Designing a minibinder against a Hydrogenophaga Tir chaperone family protein

The site on this Tir chaperone family protein from Hydrogenophaga poses a mixed chemical problem. An exposed strand edge offers backbone hydrogen bonds, while hydrophobic side chains lie beside it among acidic ones. A binder has to pair with the strand and cover the greasy surface without burying charges unsatisfied. All structures and binding outcomes here are computed, not measured.

Target: MNLEAVEHCLHRAAEQSSVWAVIREATDATWMIVLADESIVDVEYDAAHAEFLFRAELGLVKDAIQRSSINDLILRCHGVIPVPTITLTQDQRYELLASWPMDPDAPQPLAVYLDDVASQITLWREVVNQPTASGTCGDVIPELGLFA

Starting binder: DDDEDDDKPVRDIKIELNDDDKTHEYYVYLLRGPKDALRVLVVIIKHLAENYGVPKFRLSVRDNDGKVAPVDLDADDLEDLKDFFKEVLRPDR

Predicted complex (target, then binder):
Amino acid sequence: MNLEAVEHCLHRAAEQSSVWAVIREATDATWMIVLADESIVDVEYDAAHAEFLFRAELGLVKDAIQRSSINDLILRCHGVIPVPTITLTQDQRYELLASWPMDPDAPQPLAVYLDDVASQITLWREVVNQPTASGTCGDVIPELGLFA
Amino acid sequence: DDDEDDDKPVRDIKIELNDDDKTHEYYVYLLRGPKDALRVLVVIIKHLAENYGVPKFRLSVRDNDGKVAPVDLDADDLEDLKDFFKEVLRPDR
């Protein structure tokens, strides 16, 4: 699938979602999308696997005690709700990773997926950047709805 | 063009960042109206300047009307960025 067709798919989905802008550099199959909270999500198209890849930075956490608390929360939430892939980089940045297969059997339209990912990024960015006030999944669950 | 009756303000903007002899071209598909579009464009430029280490750049913009208005900007001068995009986004085109 050529770049123009892939970008058209992304543009159409963004029009039907809460995305504020889609930005592409020149000839690369890479984009940035701007969400309603002004955050930026990196998007790639992996032609070998026919899927969009999404990556968003959630926050830099320098304090090791705070990171331990956030890690405990993420692990505990995995036992209660669907939690997206969240990784911690070597320079102590939390990242959210997601993918969407471009095929007719995709479980949901890309536009719906974009809104779901945006909601997850907003939620987990708040979790990562808040002062530690609570360690319970209750602070994450009530306003999120079920990620399904 | 035939979507002028649509209330959804969408603009195609080409942004060029020039760093010495290198030109970085970005195509921006704006999905917000003028109130939010300024904020979005400032966010984009700050992000690009930070990620690519481009402290000084030439910014040119082409919107749906095909207009191009090149301006030399400093990434650290938020007021100049805001002023530039206010002119780009003026509703009286």

The 93-residue binder lays its second strand along that edge and its first helix over the neighboring sheet. Each candidate is compared with the parent sequence, the best design so far. Changes are always in the binder, and three-letter names denote target residues unless marked otherwise.

1. Tyrosine 29 to methionine replaces a strand residue that contacts His11 and Val22 and hydrogen-bonds to Glu15. With it come valine 40 to leucine, valine 43 to alanine and leucine 48 to glutamine, at helix positions covering Trp20 and Val34, Glu38, and Met32, respectively. The candidate ranks far worse. The pose shifts, the methionine reaches Glu7 and Arg24, and positions 43 and 48 only graze the target, so thinner helix packing may contribute.

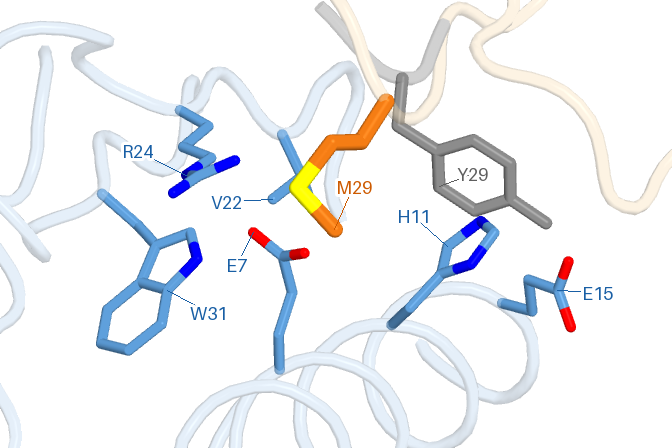
Tyrosine 29 to methionine near target His11, Glu15 and Val22, with the old side chain gray, the new one orange and target residues blue. Each close-up shows one of several predicted models, with close polar atoms joined by dashes; the text follows the consensus of the predictions, so the two can differ.

2. Tyrosine 27 to phenylalanine and leucine 30 to lysine alter the strand, where the tyrosine pairs with the Arg24 backbone and leans on Ala26, and the leucine skims Trp20 and Ala21. The pair is predicted to destabilize the complex greatly. Phenylalanine keeps those contacts and adds packing on Arg24, while lysine stays marginal, leaving the loss unexplained.

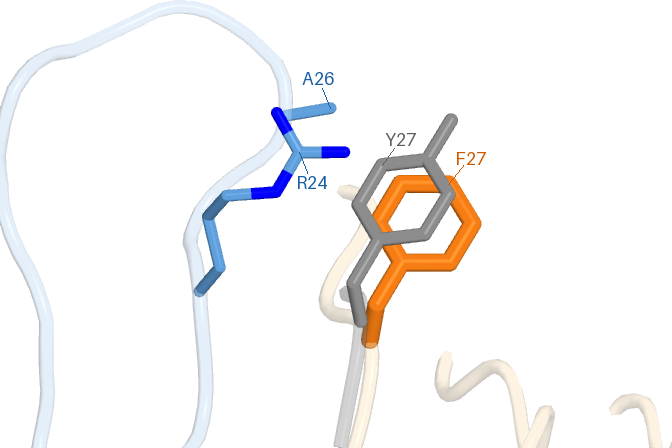
Tyrosine 27 to phenylalanine beside target Arg24 and Ala26.

3. Four strand changes come together: histidine 24 to arginine, glutamate 25 to asparagine, tyrosine 27 to valine and leucine 30 to tryptophan. Positions 25 and 27 pair with Ala26 and Arg24; the others hardly meet the target. This set is expected to hurt. Backbone pairing survives and valine gives up the Ala26 contact, but no single cause stands out.

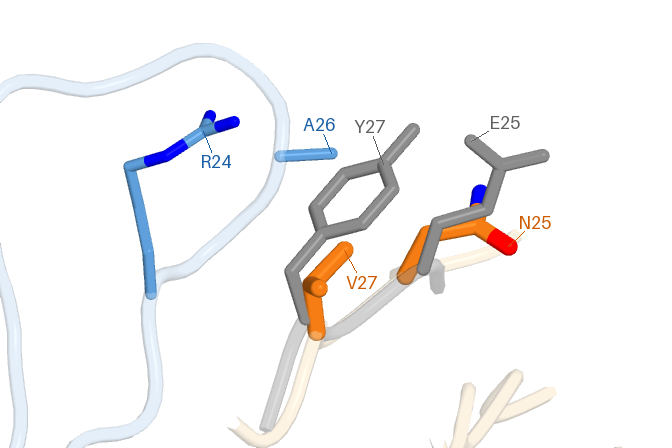
Tyrosine 27 to valine and glutamate 25 to asparagine, with target Arg24 and Ala26.

4. Histidine 24 to asparagine, at the fringe, joins tyrosine 29 to phenylalanine by Glu15, leucine 48 to glutamate on Met32, and leucine 31 to phenylalanine. That loop leucine nestles among Ala14, Glu15, Val19 and Trp20. The result ranks far worse, and no reliable pose emerges. A carboxylate against methionine is a plausible liability, though there are no contacts to check.

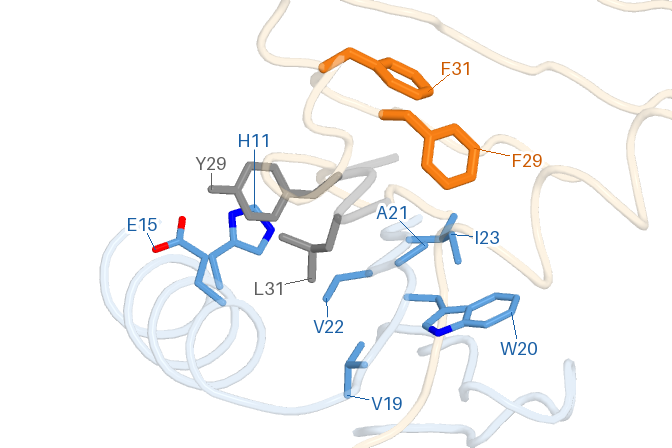
Tyrosine 29 and leucine 31 to phenylalanine, laid onto the parent's pose near target His11, Glu15 and Trp20.

5. Aspartate 36 to asparagine changes a loop residue with no lasting contact, and leucine 48 to phenylalanine enlarges the one on Met32. Together they are predicted to destabilize the complex. The ring still meets Met32 and the binder's Arg32 gains hydrogen bonds, but its Tyr29 and Leu31 leave Glu15. Perhaps the extra bulk reseats the binder.

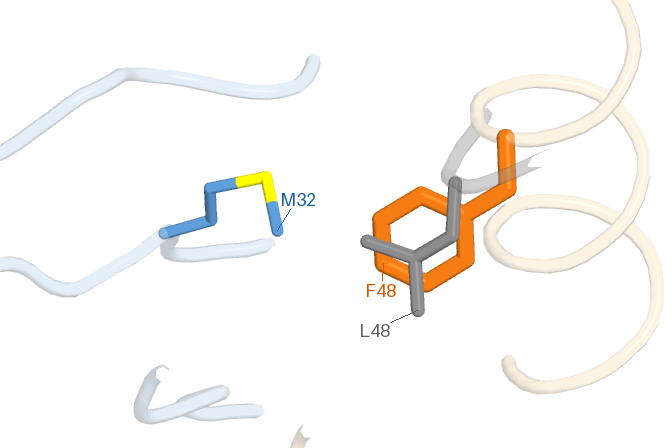
Leucine 48 to phenylalanine against target Met32.

6. Tyrosine 29 to threonine removes the ring that meets His11, Glu15 and Val22, while proline 34 to aspartate alters a loop position off the interface. This candidate ranks better and becomes the parent sequence. Threonine retains His11 packing and the backbone bond to Val22, so the Glu15 hydrogen bond is dispensable. The binder's Leu31 gains Ala21, though its Leu48 leaves Met32. Threonine's β-branching may suit the strand, but either change could be responsible.

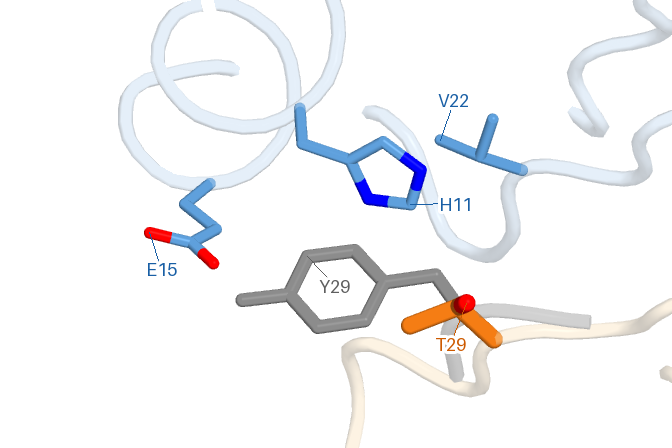
Tyrosine 29 to threonine, with target His11, Glu15 and Val22.

7. Glutamate 25 to lysine, opposite Ala26, accompanies leucine 31 to alanine, arginine 32 to glutamate and arginine 39 to isoleucine. In the parent, the leucine fills its niche, arginine 32 bonds to the Ser17 and Val19 backbone, and arginine 39 forms a salt bridge with Glu38. These changes are expected to hurt badly. Alanine keeps only Trp20, glutamate 32 disengages and the bridge disappears, probably compounding losses.

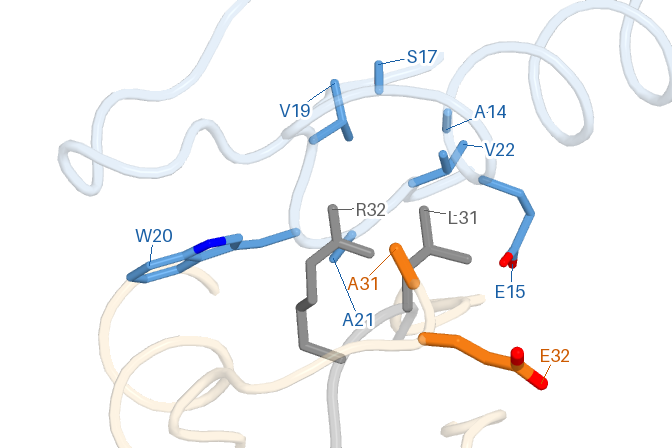
Leucine 31 to alanine and arginine 32 to glutamate near target Ala14, Ser17, Val19 and Trp20.

8. In the helix, leucine 38 to alanine trims a residue without steady target contact, and isoleucine 44 to threonine replaces one covering Ile23 and Val34. The pair ranks worse. Threonine holds only Ile23, and the binder's Arg39 slips off Trp20. The cost could lie there, or in weaker support for the binder's own fold at position 38.

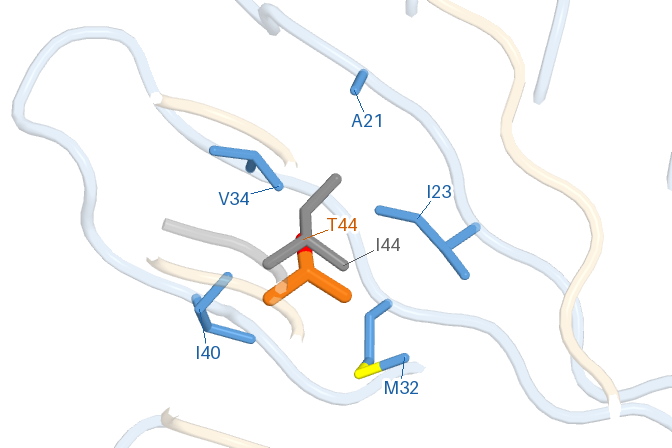
Isoleucine 44 to threonine near target Ile23 and Val34.

9. Tyrosine 27 to methionine removes the ring on Ala26, and leucine 30 to alanine shortens the residue skimming Trp20 and Ala21. The predicted effect is to destabilize the complex. Methionine keeps the Arg24 backbone bond but misses Ala26. Alanine, a poor strand former, might loosen the binder's sheet, which target contacts would not reveal.

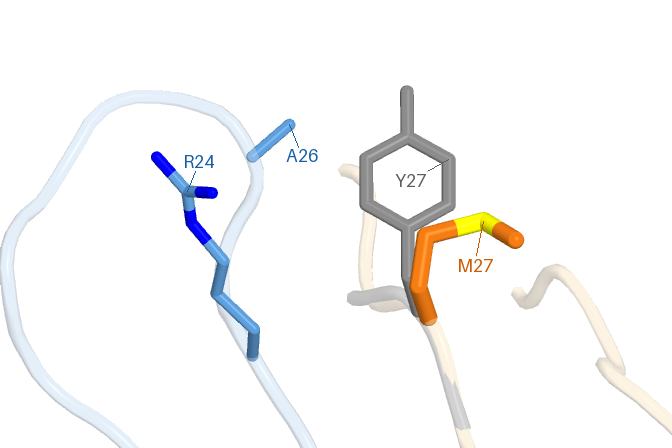
Tyrosine 27 to methionine beside target Arg24 and Ala26.

10. Lysine 8 to methionine and aspartate 36 to phenylalanine alter loops, where only the lysine touches the target, at Glu15. Valine 40 to tyrosine and isoleucine 44 to leucine reshape the helix over Trp20, Ile23 and Val34. The combination ranks worse. Both rings reach Trp20 and leucine 44 reaches Met32, but methionine makes no lasting contact and the binder's Leu31 loses its packing on Val19, Trp20 and Ala21. The added bulk seems to displace it.

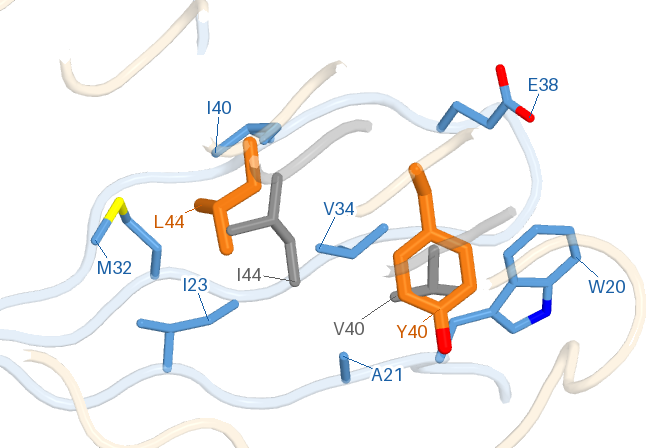
Valine 40 to tyrosine and isoleucine 44 to leucine over target Trp20, Ile23 and Val34.

11. Glutamate 25 to leucine, opposite Ala26, is paired with leucine 31 to phenylalanine in the niche between Ala14 and Trp20. They are expected to hurt. Leucine 25 packs on Ala26, and the ring adds His11, Glu15 and Val22 while leaving Val19; the binder's Tyr26 loses Met32. Broader contact apparently need not mean a better fit.

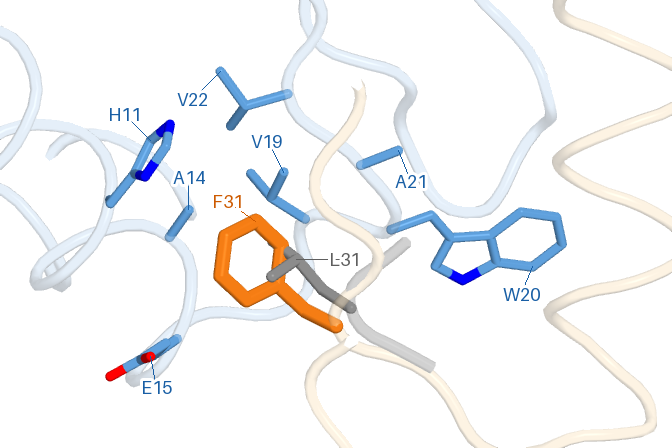
Leucine 31 to phenylalanine among target His11, Ala14, Val19 and Trp20.

12. Glutamate 25 to aspartate and leucine 30 to methionine alter the paired strand. Arginine 32 to lysine replaces the donor to Ser17 and Val19, and arginine 39 to glutamate the partner of Glu38. This candidate ranks far worse. The strand contacts hold and lysine keeps the Ser17 bond, but glutamate 39 sits close to Glu38, making repulsion the likeliest cause.

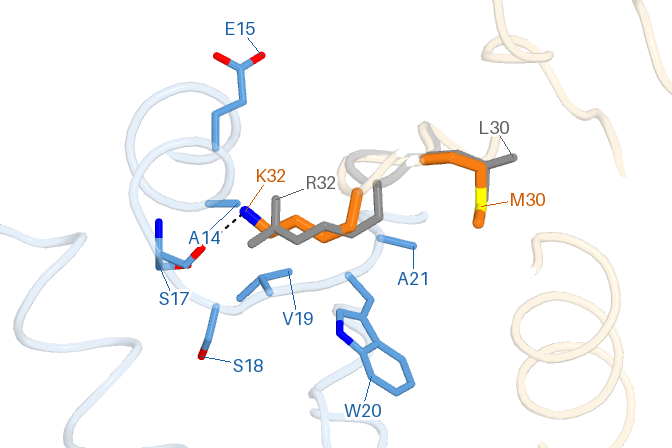
Arginine 32 to lysine and leucine 30 to methionine near target Ser17, Val19 and Trp20.

13. Threonine 29 to serine, leucine 30 to methionine and leucine 31 to tryptophan span the stretch facing His11, Ala14 and Trp20. Valine 43 to leucine changes the helix residue on Glu38 and Ile40. The set is predicted to destabilize the complex severely. Although methionine settles on Ala21, serine loses His11, tryptophan loses packing on Val19 and Trp20, and leucine loses Ile40. Several shapes probably fit poorly at once.

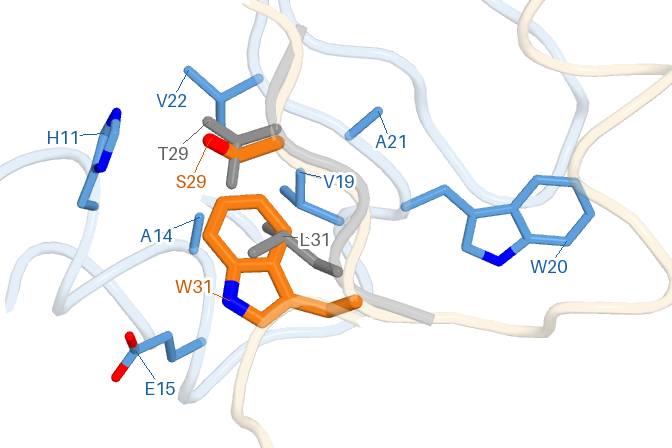
Leucine 31 to tryptophan and threonine 29 to serine near target His11, Ala14 and Trp20.

14. Aspartate 19 to valine lies off the interface in the first strand, and tyrosine 27 to aspartate removes the ring on Ala26. Valine 40 to isoleucine and isoleucine 44 to threonine adjust the helix over Trp20, Ile23 and Val34. These changes are expected to help, and all four enter the parent sequence. Aspartate stays paired with Arg24, whose charge may suit it. Isoleucine keeps Trp20 and Val34, while threonine holds only Ile23. The binder's His47 and Leu48 gain Met32, and the histidine hydrogen-bonds to Asp42, suggesting a better-seated helix. Threonine 44 also appeared in candidate 8, so its surroundings seem to matter.

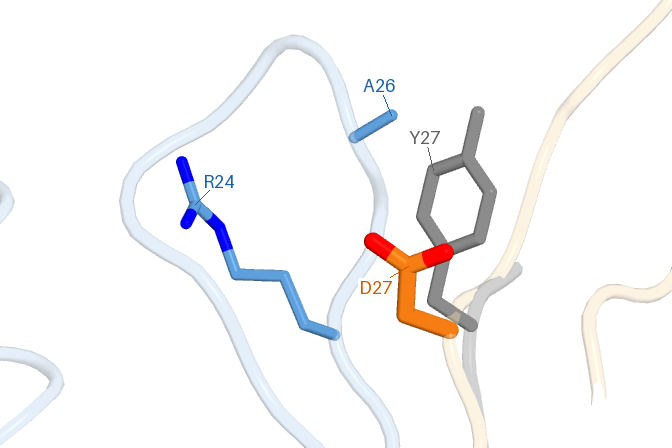
Tyrosine 27 to aspartate beside target Arg24 and Ala26.

15. Lysine 35 to glycine affects a loop residue clear of the target, and valine 43 to leucine the one on Glu38 and Ile40. The pair ranks worse. Leucine again misses Ile40, hinting that valine fits better, although glycine could also slacken the loop.

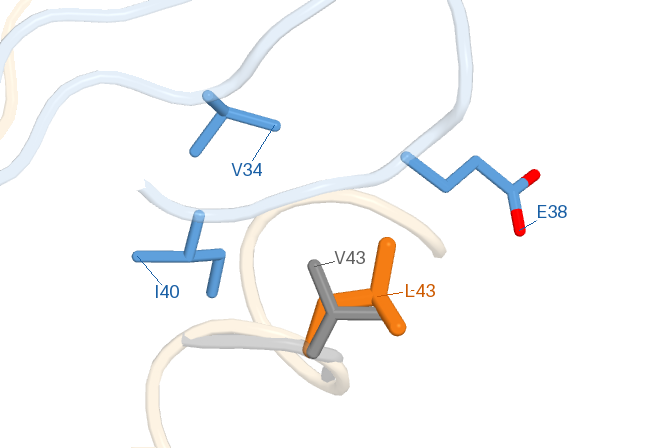
Valine 43 to leucine near target Glu38 and Ile40.

16. Tyrosine 26 to arginine replaces a strand ring covering Ile23, Glu25 and Met32. It comes with aspartate 36 to leucine on Trp20, arginine 39 to glutamate at Glu38, and isoleucine 40 to glycine over Trp20 and Val34. The outcome ranks far worse. Arginine 26 gains a salt bridge to Glu25 but loses Met32, glutamate faces a like charge, and glycine all but vacates its patch. Hydrogen bonds to Ala26 and Asp42 also go. Repulsion and lost packing probably outweigh the new bridge.

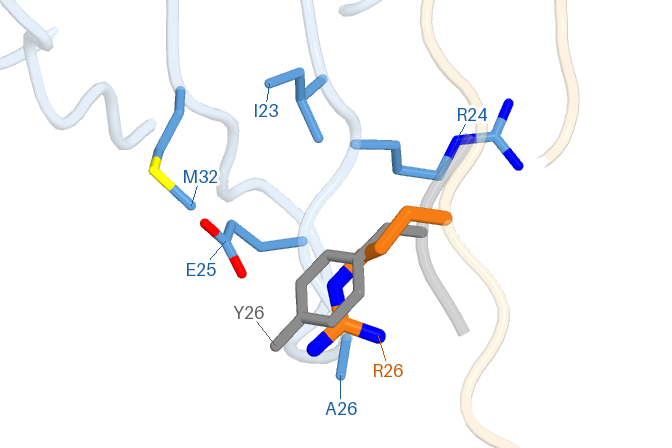
Tyrosine 26 to arginine with target Ile23, Glu25 and Met32.

17. Aspartate 36 to tryptophan and arginine 39 to tyrosine replace the residues meeting Trp20 and Glu38, respectively. This is expected to hurt. Both rings touch Trp20 and the tyrosine hydrogen-bonds to Glu38, but a neutral donor may be a poor substitute for the salt bridge.

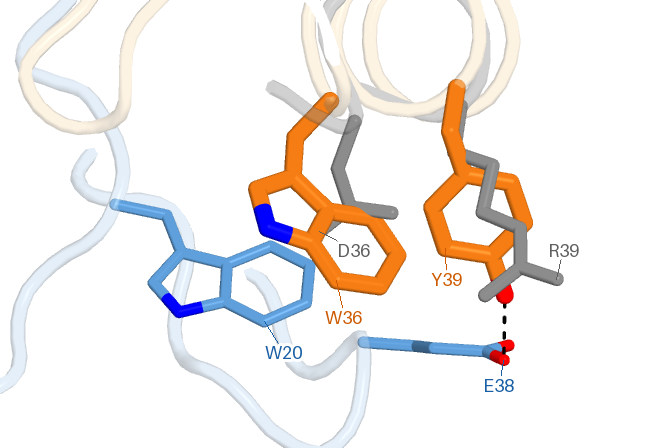
Arginine 39 to tyrosine and aspartate 36 to tryptophan beside target Trp20 and Glu38.

18. Aspartate 27 to tyrosine and valine 28 to alanine alter the strand at Arg24 and Ile23, while leucine 31 to phenylalanine and arginine 32 to glutamine alter the loop around Trp20. They are predicted to destabilize the complex. Tyrosine packs on Arg24 and Ala26, and alanine and glutamine keep their partners. Phenylalanine again trades Val19 for Val22, a possible misfit that is not isolated here.

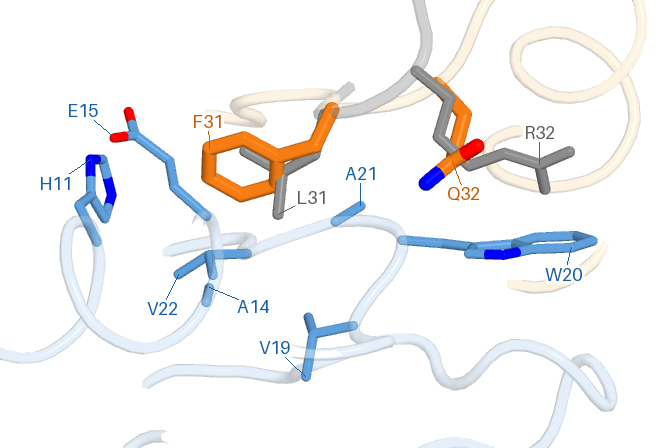
Leucine 31 to phenylalanine and arginine 32 to glutamine near target Val19, Trp20 and Val22.

The best design is candidate 14, which also carries both changes from candidate 6. It ranks far better than the start, and its interface is predicted with confidence.

Final binder: DDDEDDDKPVRDIKIELNVDDKTHEYDVTLLRGDKDALRILVVTIKHLAENYGVPKFRLSVRDNDGKVAPVDLDADDLEDLKDFFKEVLRPDR

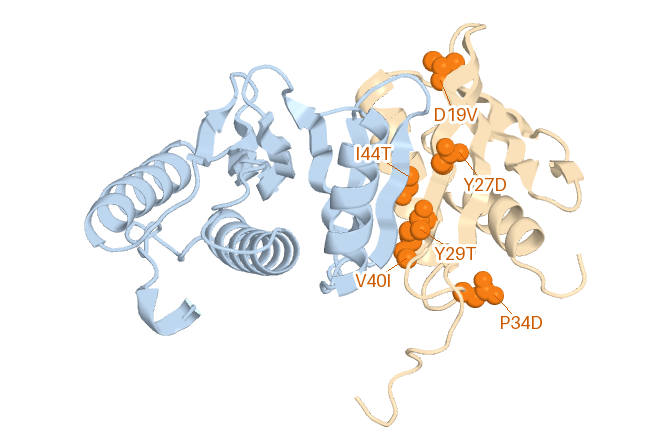
The final complex, with the target pale blue, the binder pale orange and side chains that differ from the start as orange spheres.

The predictions favor a binder whose positions 25, 27, 29 and 31 pair with the backbone of target Ala26, Arg24, Val22 and Trp20. Along that stretch they favor tyrosine at 26 and valine at 28 over Ile23, compact polar residues at 27 and 29, leucine at 31 beside Ala14 and Val19, and arginine at 32 on Trp20. In the helix, they favor arginine at 39 for Glu38, isoleucine at 40 on Trp20 and Val34, valine at 43 on Ile40, histidine at 47 for Asp42 and leucine at 48 on Met32, with threonine accommodated at 44.

They disfavor an acid at 39, aromatic rings or alanine at 31, added bulk at 36 and 43, and glycine at 40. Every candidate replacing leucine 30 also ranks worse, despite its slight contact. Since changes always came in groups, these preferences remain inferences about individual positions.